The target was a nuclease from Pleurocapsales, possibly a single domain of the protein: MNFLRKICLICCCCFWLCSCQNSDLPSTIKAKVKRVVSGQTIEVWLNQADHSSSKETVRIIGINAPDLQQSPWGKAAQQKLEQLISPKVSTIQLQLEKRDRFNRYLAHIWHDGTLISEQLVKEGYVLADTNYPNQYSQRLWYAQEYARLMGYGIWNPQQPMRESPDQFRSQKK

The starting design was a 73-residue minibinder: DDAEKTKKMLEDFLENGGSAKEIKKIFHDIFNYGLTKKSVKEMLELVDESDAPKEDQREFRKMLEVKLGMLNQ

The two are predicted to dock like this:
């Protein structure tokens, strides 16, 4: 309670002061969550200017989620992402970077002022991806160090995820 | 205030010891509260000056250094 109230008061003061300053707030578009495919991939409906909707696939930048077959971590990451952005209910904000060769959006996801990649890393559901820098890489790295110190999820000393998601996936092929 | 409560919890733990649950509570508060650089540096001094086990000192120092890094961004 006190932490959240102090953060709200600080954020309110910062927003009032920032109204006098230009900010680098990210440009985002709204999307409705259709389905959570994994801890790093979702399907969304994007609203078009003509009021039509298109189904799009989004890959979250900056994280490396356990493979769905990488038990129990893959399913746990998927379920946590479903909890954070409830399918068919949540409207999220996508900070788009580009499309990949499979026509997926590569994006950061924001919901209720939360960077979703950071929250997943902070709670130990996914790795911060150190191999591909992005504008939030430092935030993700600090979130990962916190999760490691707390022993959350994949960092749990009683049941650690010993293979990286990339290692696991390479052995499946 | 959150900074003084967190500093007191850390000081009490460094002096008297405690459970892994109390360590995690202090880690949570360090990371999540709106602490100042000054208060984080004061907590680092408490850790360095303590007679707590070296493993505890190392872990608290690491958490405080993570927080200080965040505040320097």
């Amino acid at each position: 309670m006190n932490f959240l109230r102090k953060i709200c008061l600080i954020c309110c003061c910062c927003f009032w002061l920032c109204s006098c300053q230009n900010s680098d707030l990210p440009s985002t578009i709204k999307a409705k969550v259709k389905r959570v495919v994994s801890g790093q991939t979702i399907e969304v409906w994007l609203n078009q200017a003509d009021h039509s909707s298109s189904k799009e696939t989004v890959r979250i930048i900056g994280i490396n989620a356990p493979d769905l077959q990488q038990s129990p971590w893959g399913k746990a990451a998927q379920q946590k992402l479903e909890q954070l952005i409830s399918p068919k209910v949540s409207t999220i904000q996508l900070q788009l970077e580009k499309r990949d060769r499979f026509n997926r959006y590569l994006a950061h996801i924001w919901h209720d002022g939360t960077l979703i990649s950071e929250q997943l890393v902070k709670e130990g559901y996914v790795l911060a991806d150190t191999n591909y820098p992005n504008q939030y890489s430092q935030r993700l790295w600090y979130a990962q160090e916190y999760a490691r110190l707390m022993g959350y999820g994949i960092w749990n000393p009683q049941q650690p995820m010993r293979e990286s998601p990339d290692q696991f996936r390479s052995q499946k092929k | 205030d959150d900074a003084e409560k967190t500093k007191k919890m850390l000081e009490d733990f460094l002096e008297n010891g405690g459970s892994a649950k109390e360590i995690k509570k202090i880690f949570h508060d360090i990371f999540n509260y709106g602490l100042t650089k000054k208060s984080v540096k004061e907590m680092l001094e408490l850790v360095d000056e303590s007679d707590a086990p070296k493993e505890d000192q190392r872990e608290f120092r690491k958490m405080l250094e993570v927080k200080l890094g965040m505040l320097n961004q």

The site was a helical surface of the target, where Y142, Y146, L149 and M150 formed a largely hydrophobic patch accompanied by K122, Q138 and E145. The binder met it with K24, F27, F31 and N32 from helix 2, K62, M63, V66 and M70 from helix 4, and the terminal Q73. All structures and binding changes were computed, and none was measured experimentally. Each variant was compared with the baseline, the best design at that point.

## Variant 1: F31Y

F31Y raised predicted affinity and became the baseline. In binder helix 2, F31 had packed against the target's K122, Y142 and Y146, and tyrosine retained K122 and Y146. Its hydroxyl may suit the partly polar surroundings of K122, but no new hydrogen bond appeared to account for the gain.

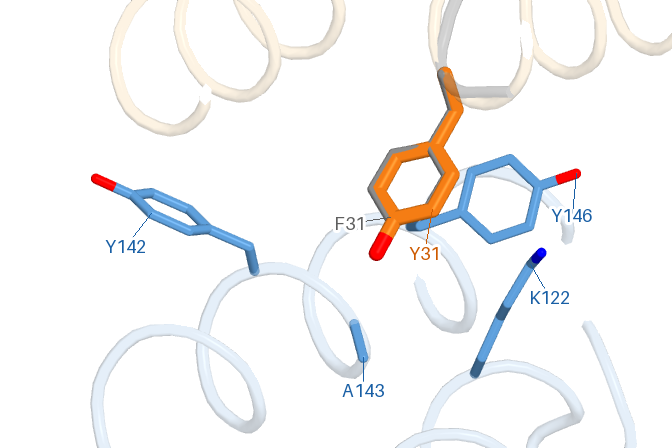
F31Y is shown with the old side chain in gray, the new one in orange, and target K122, Y142, A143 and Y146 in blue. In every panel, a dashed line is a polar contact in that particular model; the discussion ignores those that don't recur across predictions.

## Variant 2: Y31R

With Y31R, predicted affinity fell sharply. The binder could no longer be placed reliably on the target. Arginine removed the ring that had rested against target K122 and Y146, and its positive charge was probably unwelcome beside the lysine.

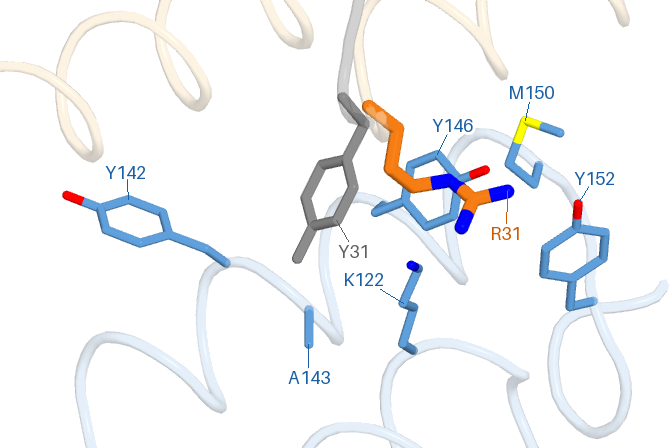
Y31R is overlaid on the earlier pose, near target K122, Y142 and Y146.

## Variant 3: V66M

Predicted affinity fell with V66M. In binder helix 4, valine had lain against target Y142 and E145. Methionine exchanged E145 for Y146, and binder Q73 lost touch with Y142, suggesting that the longer side chain disturbed the local fit.

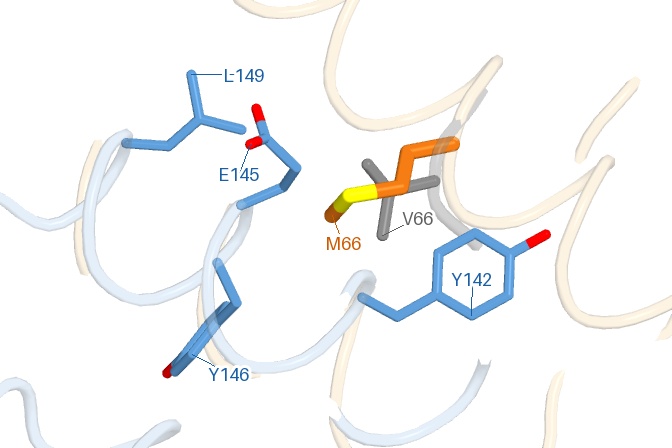
V66M is shown with target Y142, E145, Y146 and L149.

## Variant 4: G69A

G69A left predicted affinity about level and was not retained. The glycine backbone in binder helix 4 had hydrogen-bonded to target Y142, whereas alanine packed against that residue. The two interactions may have been of similar value.

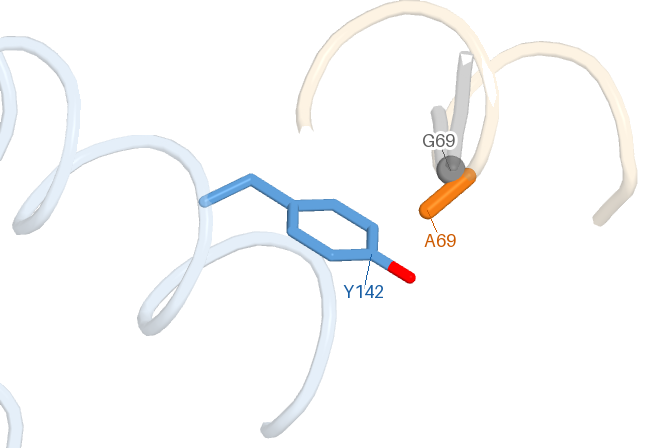
G69A is shown beside target Y142.

## Variant 5: F27V

Predicted affinity barely moved with F27V, and the baseline stayed. Phenylalanine in binder helix 2 had covered target L149 and M150, while valine reached only M150. The aromatic ring therefore seemed dispensable against these nonaromatic, hydrophobic partners.

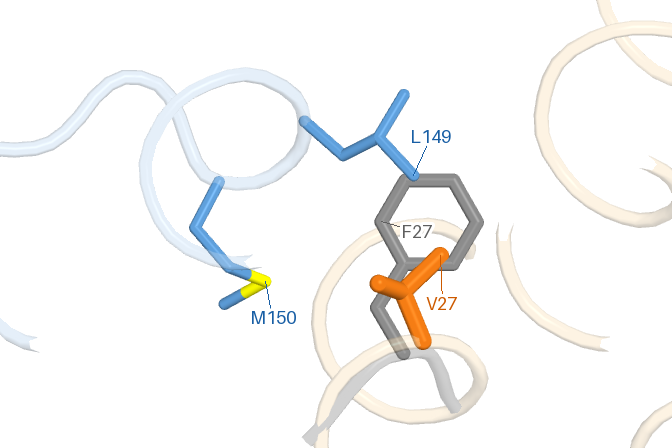
F27V is shown with target L149 and M150.

## Variant 6: K62S

K62S made little difference to predicted affinity and was set aside. Both lysine and serine touched target L149 from binder helix 4, so neither length nor positive charge appeared essential here.

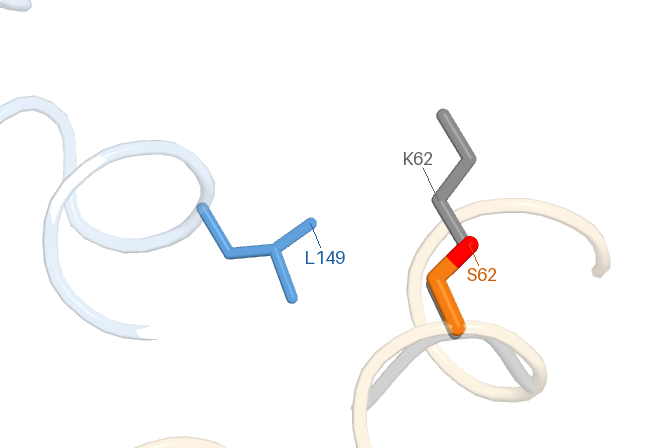
K62S is shown next to target L149.

## Variant 7: V66K

V66K caused a large fall in predicted affinity. Like valine, lysine packed against target Y142 and E145, but it formed no salt bridge with the glutamate. Binder Y31 gained contact with target A143, and binder M63 with Y142. However, the hydrogen bonds from binder N32 to K122 and G69 to Y142 disappeared, and binder K62 approached the similarly charged target R148. The long side chain may have shifted the whole interface.

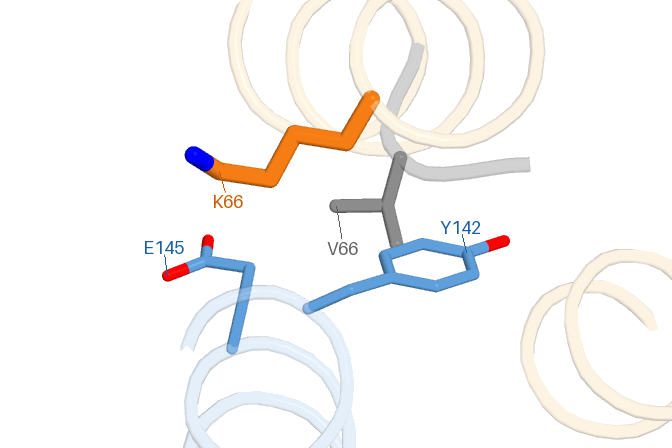
V66K is shown with target Y142 and E145.

## Variant 8: F27I

Predicted affinity rose with F27I, which joined F31Y in the baseline. Isoleucine kept phenylalanine's contacts with target L149 and M150 and added Y146. Binder E59 also settled against L149, while Q73 left Y142. Isoleucine probably fitted this hydrophobic patch better than the flat ring did, while offering the reach that valine lacked.

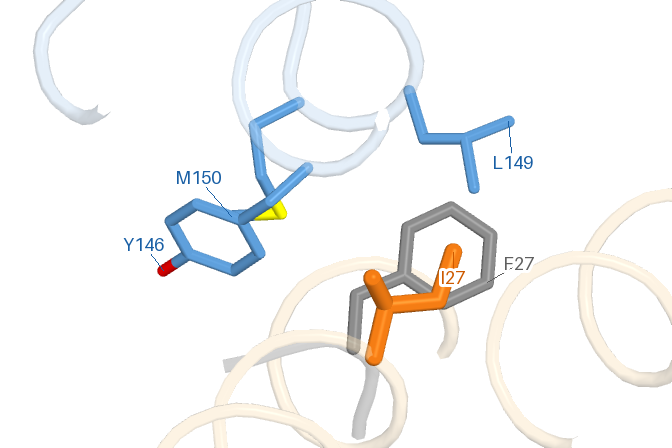
F27I is shown against target Y146, L149 and M150.

## Variant 9: V66L

V66L lowered predicted affinity steeply. Leucine kept valine's target partners, Y142 and E145, and binder Q73 gained a hydrogen bond to Q138. Binder K62, however, left L149 and neared the positive R148. Since methionine and lysine had also fared worse, the position seemed to have little room for anything longer than valine, even a hydrophobic residue.

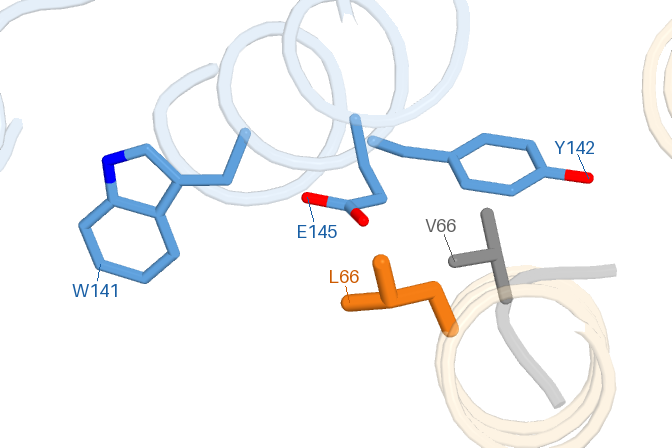
V66L is shown with target W141, Y142 and E145.

## Variant 10: M63K

On introducing M63K, predicted affinity dropped heavily. Methionine in binder helix 4 had packed against target Y146 and L149, but the lysine variant had no dependable binding arrangement. Burying a charge against these hydrophobic side chains was the likely cost.

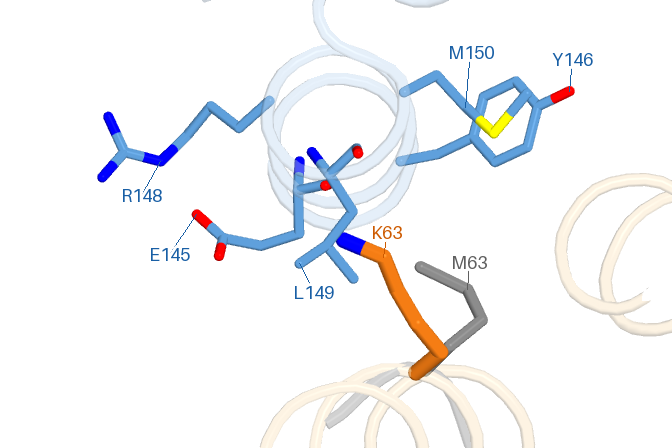
M63K is overlaid on the earlier pose, near target E145, Y146, R148 and L149.

## Variant 11: K67H

A large fall in predicted affinity followed K67H. The lysine in binder helix 4 had made no persistent target contact, whereas histidine packed against Y142 and hydrogen-bonded to it. Binder E59 gained a salt bridge with target R148, but like charges also converged: E59 with target E145, and binder K62 with R148. Binder N32 lost its hydrogen bonds to K122 and Y146. The new contacts apparently came at the expense of more valuable ones.

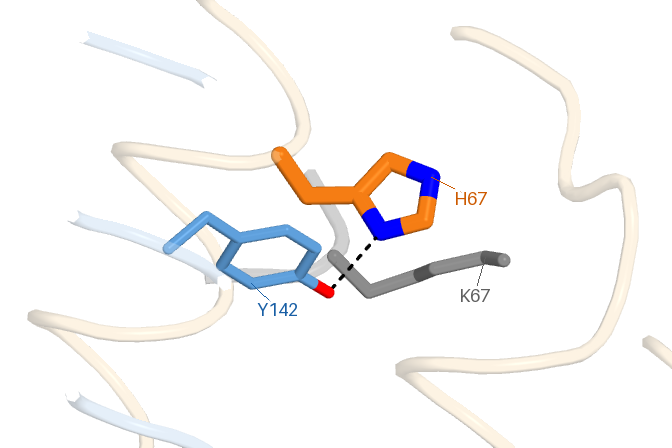
K67H is shown beside target Y142.

## Variant 12: N32H

N32H reduced predicted affinity. Asparagine in binder helix 2 had hydrogen-bonded to target K122 and Y146, which histidine only grazed, and binder M63 lost contact with Y146. The bulkier ring presumably could not reproduce the amide's bonding geometry.

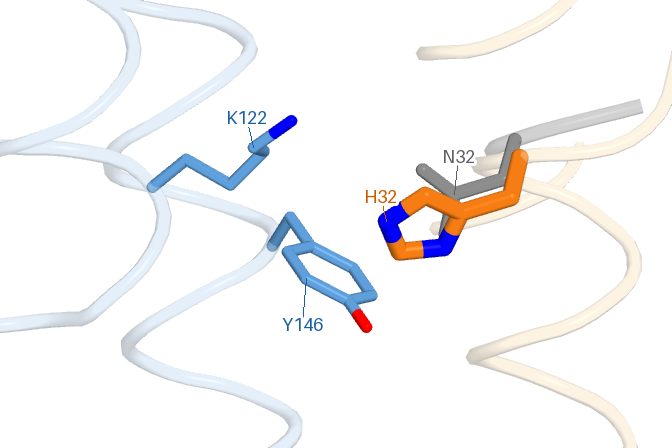
N32H is shown with target K122 and Y146.

## Variant 13: K62H

Predicted affinity held roughly steady with K62H, which was not carried forward. In this baseline, binder K62 packed against target E145 and L149 and formed a salt bridge with E145. Histidine kept the packing and substituted a hydrogen bond, while binder E59 left L149. As with serine, the position appeared tolerant.

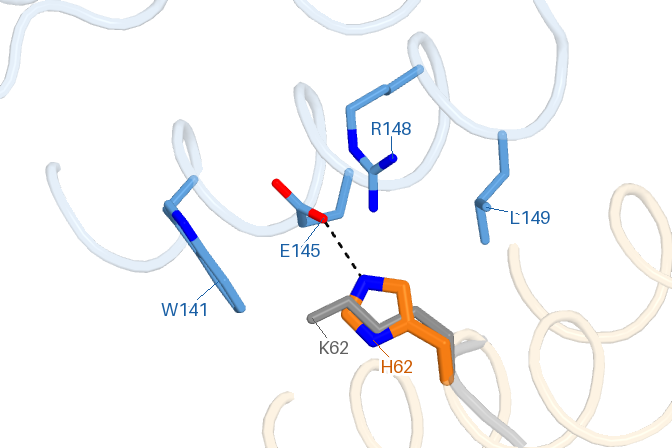
K62H is shown with target W141, E145, R148 and L149.

## Variant 14: Y31F

The reversion Y31F sent predicted affinity sharply down. Binder Y31 now lay against target K122, Y142, A143 and Y146, and without its hydroxyl the modelled placement became uncertain. Phenylalanine had supported an interface in the starting design, so the hydroxyl may have mattered more alongside I27, although the contacts did not reveal why.

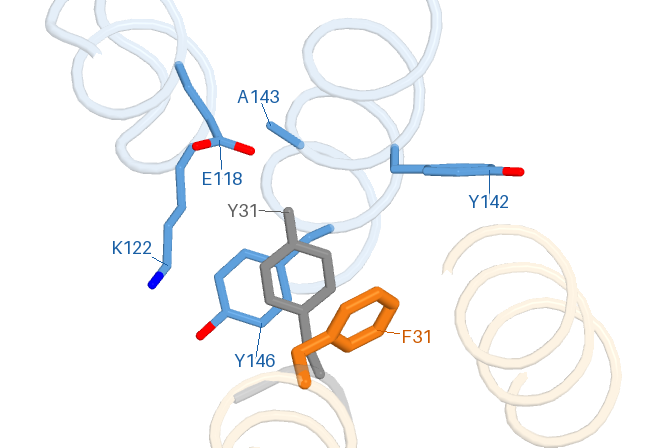
Y31F is overlaid on the earlier pose, near target E118, K122, Y142, A143 and Y146.

## Variant 15: Y31I

Predicted affinity fell far below the baseline with Y31I. Of tyrosine's target partners, isoleucine retained only Y146. Binder K62 also parted from L149, and V66 from E145. A short, branched side chain seemed unable to span the space that tyrosine filled.

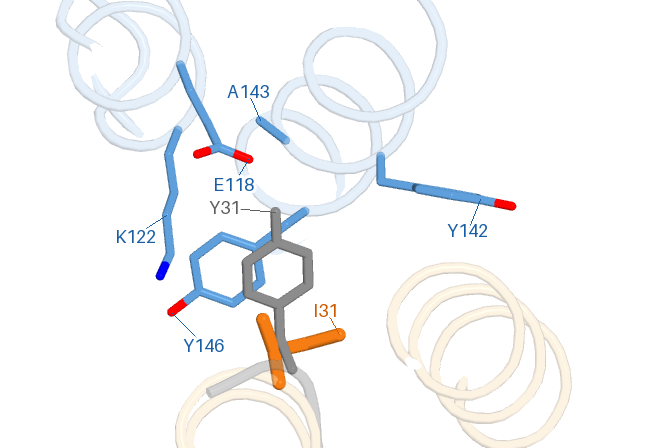
Y31I is shown with target E118, K122, Y142, A143 and Y146.

## Variant 16: Y31M

Y31M produced a steep fall in predicted affinity. No convincing complex emerged once methionine replaced the ring lying against target K122, Y142, A143 and Y146. Taken together, the substitutions here suggested that both the ring and its hydroxyl mattered.

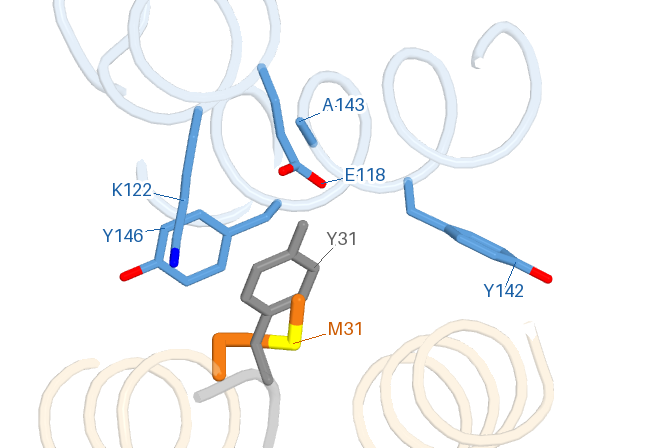
Y31M is overlaid on the earlier pose, near target E118, K122, Y142, A143 and Y146.

## The final design

The best design was variant 8, carrying F27I+F31Y: DDAEKTKKMLEDFLENGGSAKEIKKIIHDIYNYGLTKKSVKEMLELVDESDAPKEDQREFRKMLEVKLGMLNQ

Its predicted affinity was far above that of the starting design, and its interface was modelled with confidence.

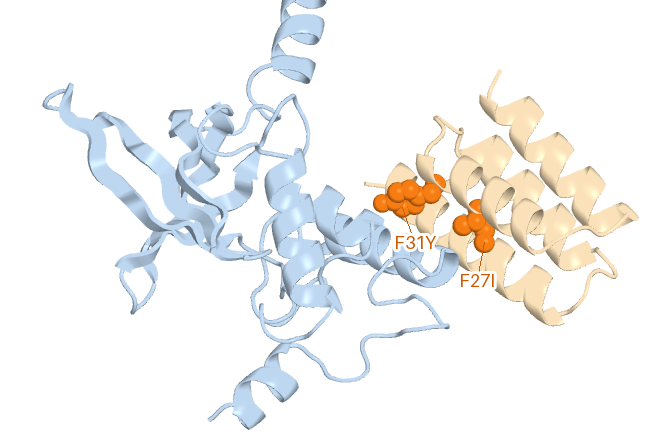
The final complex is shown with the target in pale blue, the binder in pale orange and the changed side chains as orange spheres.

The predictions favored a close hydrophobic fit over the target's Y142, Y146, L149 and M150. On binder helix 2, this meant isoleucine at 27, tyrosine specifically at 31, and asparagine at 32 to hydrogen-bond with target K122 and Y146. On helix 4, it meant hydrophobic methionine at 63 and compact valine at 66. Binder K24 and M70 also contacted the patch but were not varied, while positions 62 and 69 tolerated the edits tried.

The predictions disfavored positive charge at binder positions 31 and 63, longer side chains at 66, and histidine at 32 or 67. Added contacts brought no predicted benefit when N32 lost hydrogen bonds or K62 moved toward the target's R148.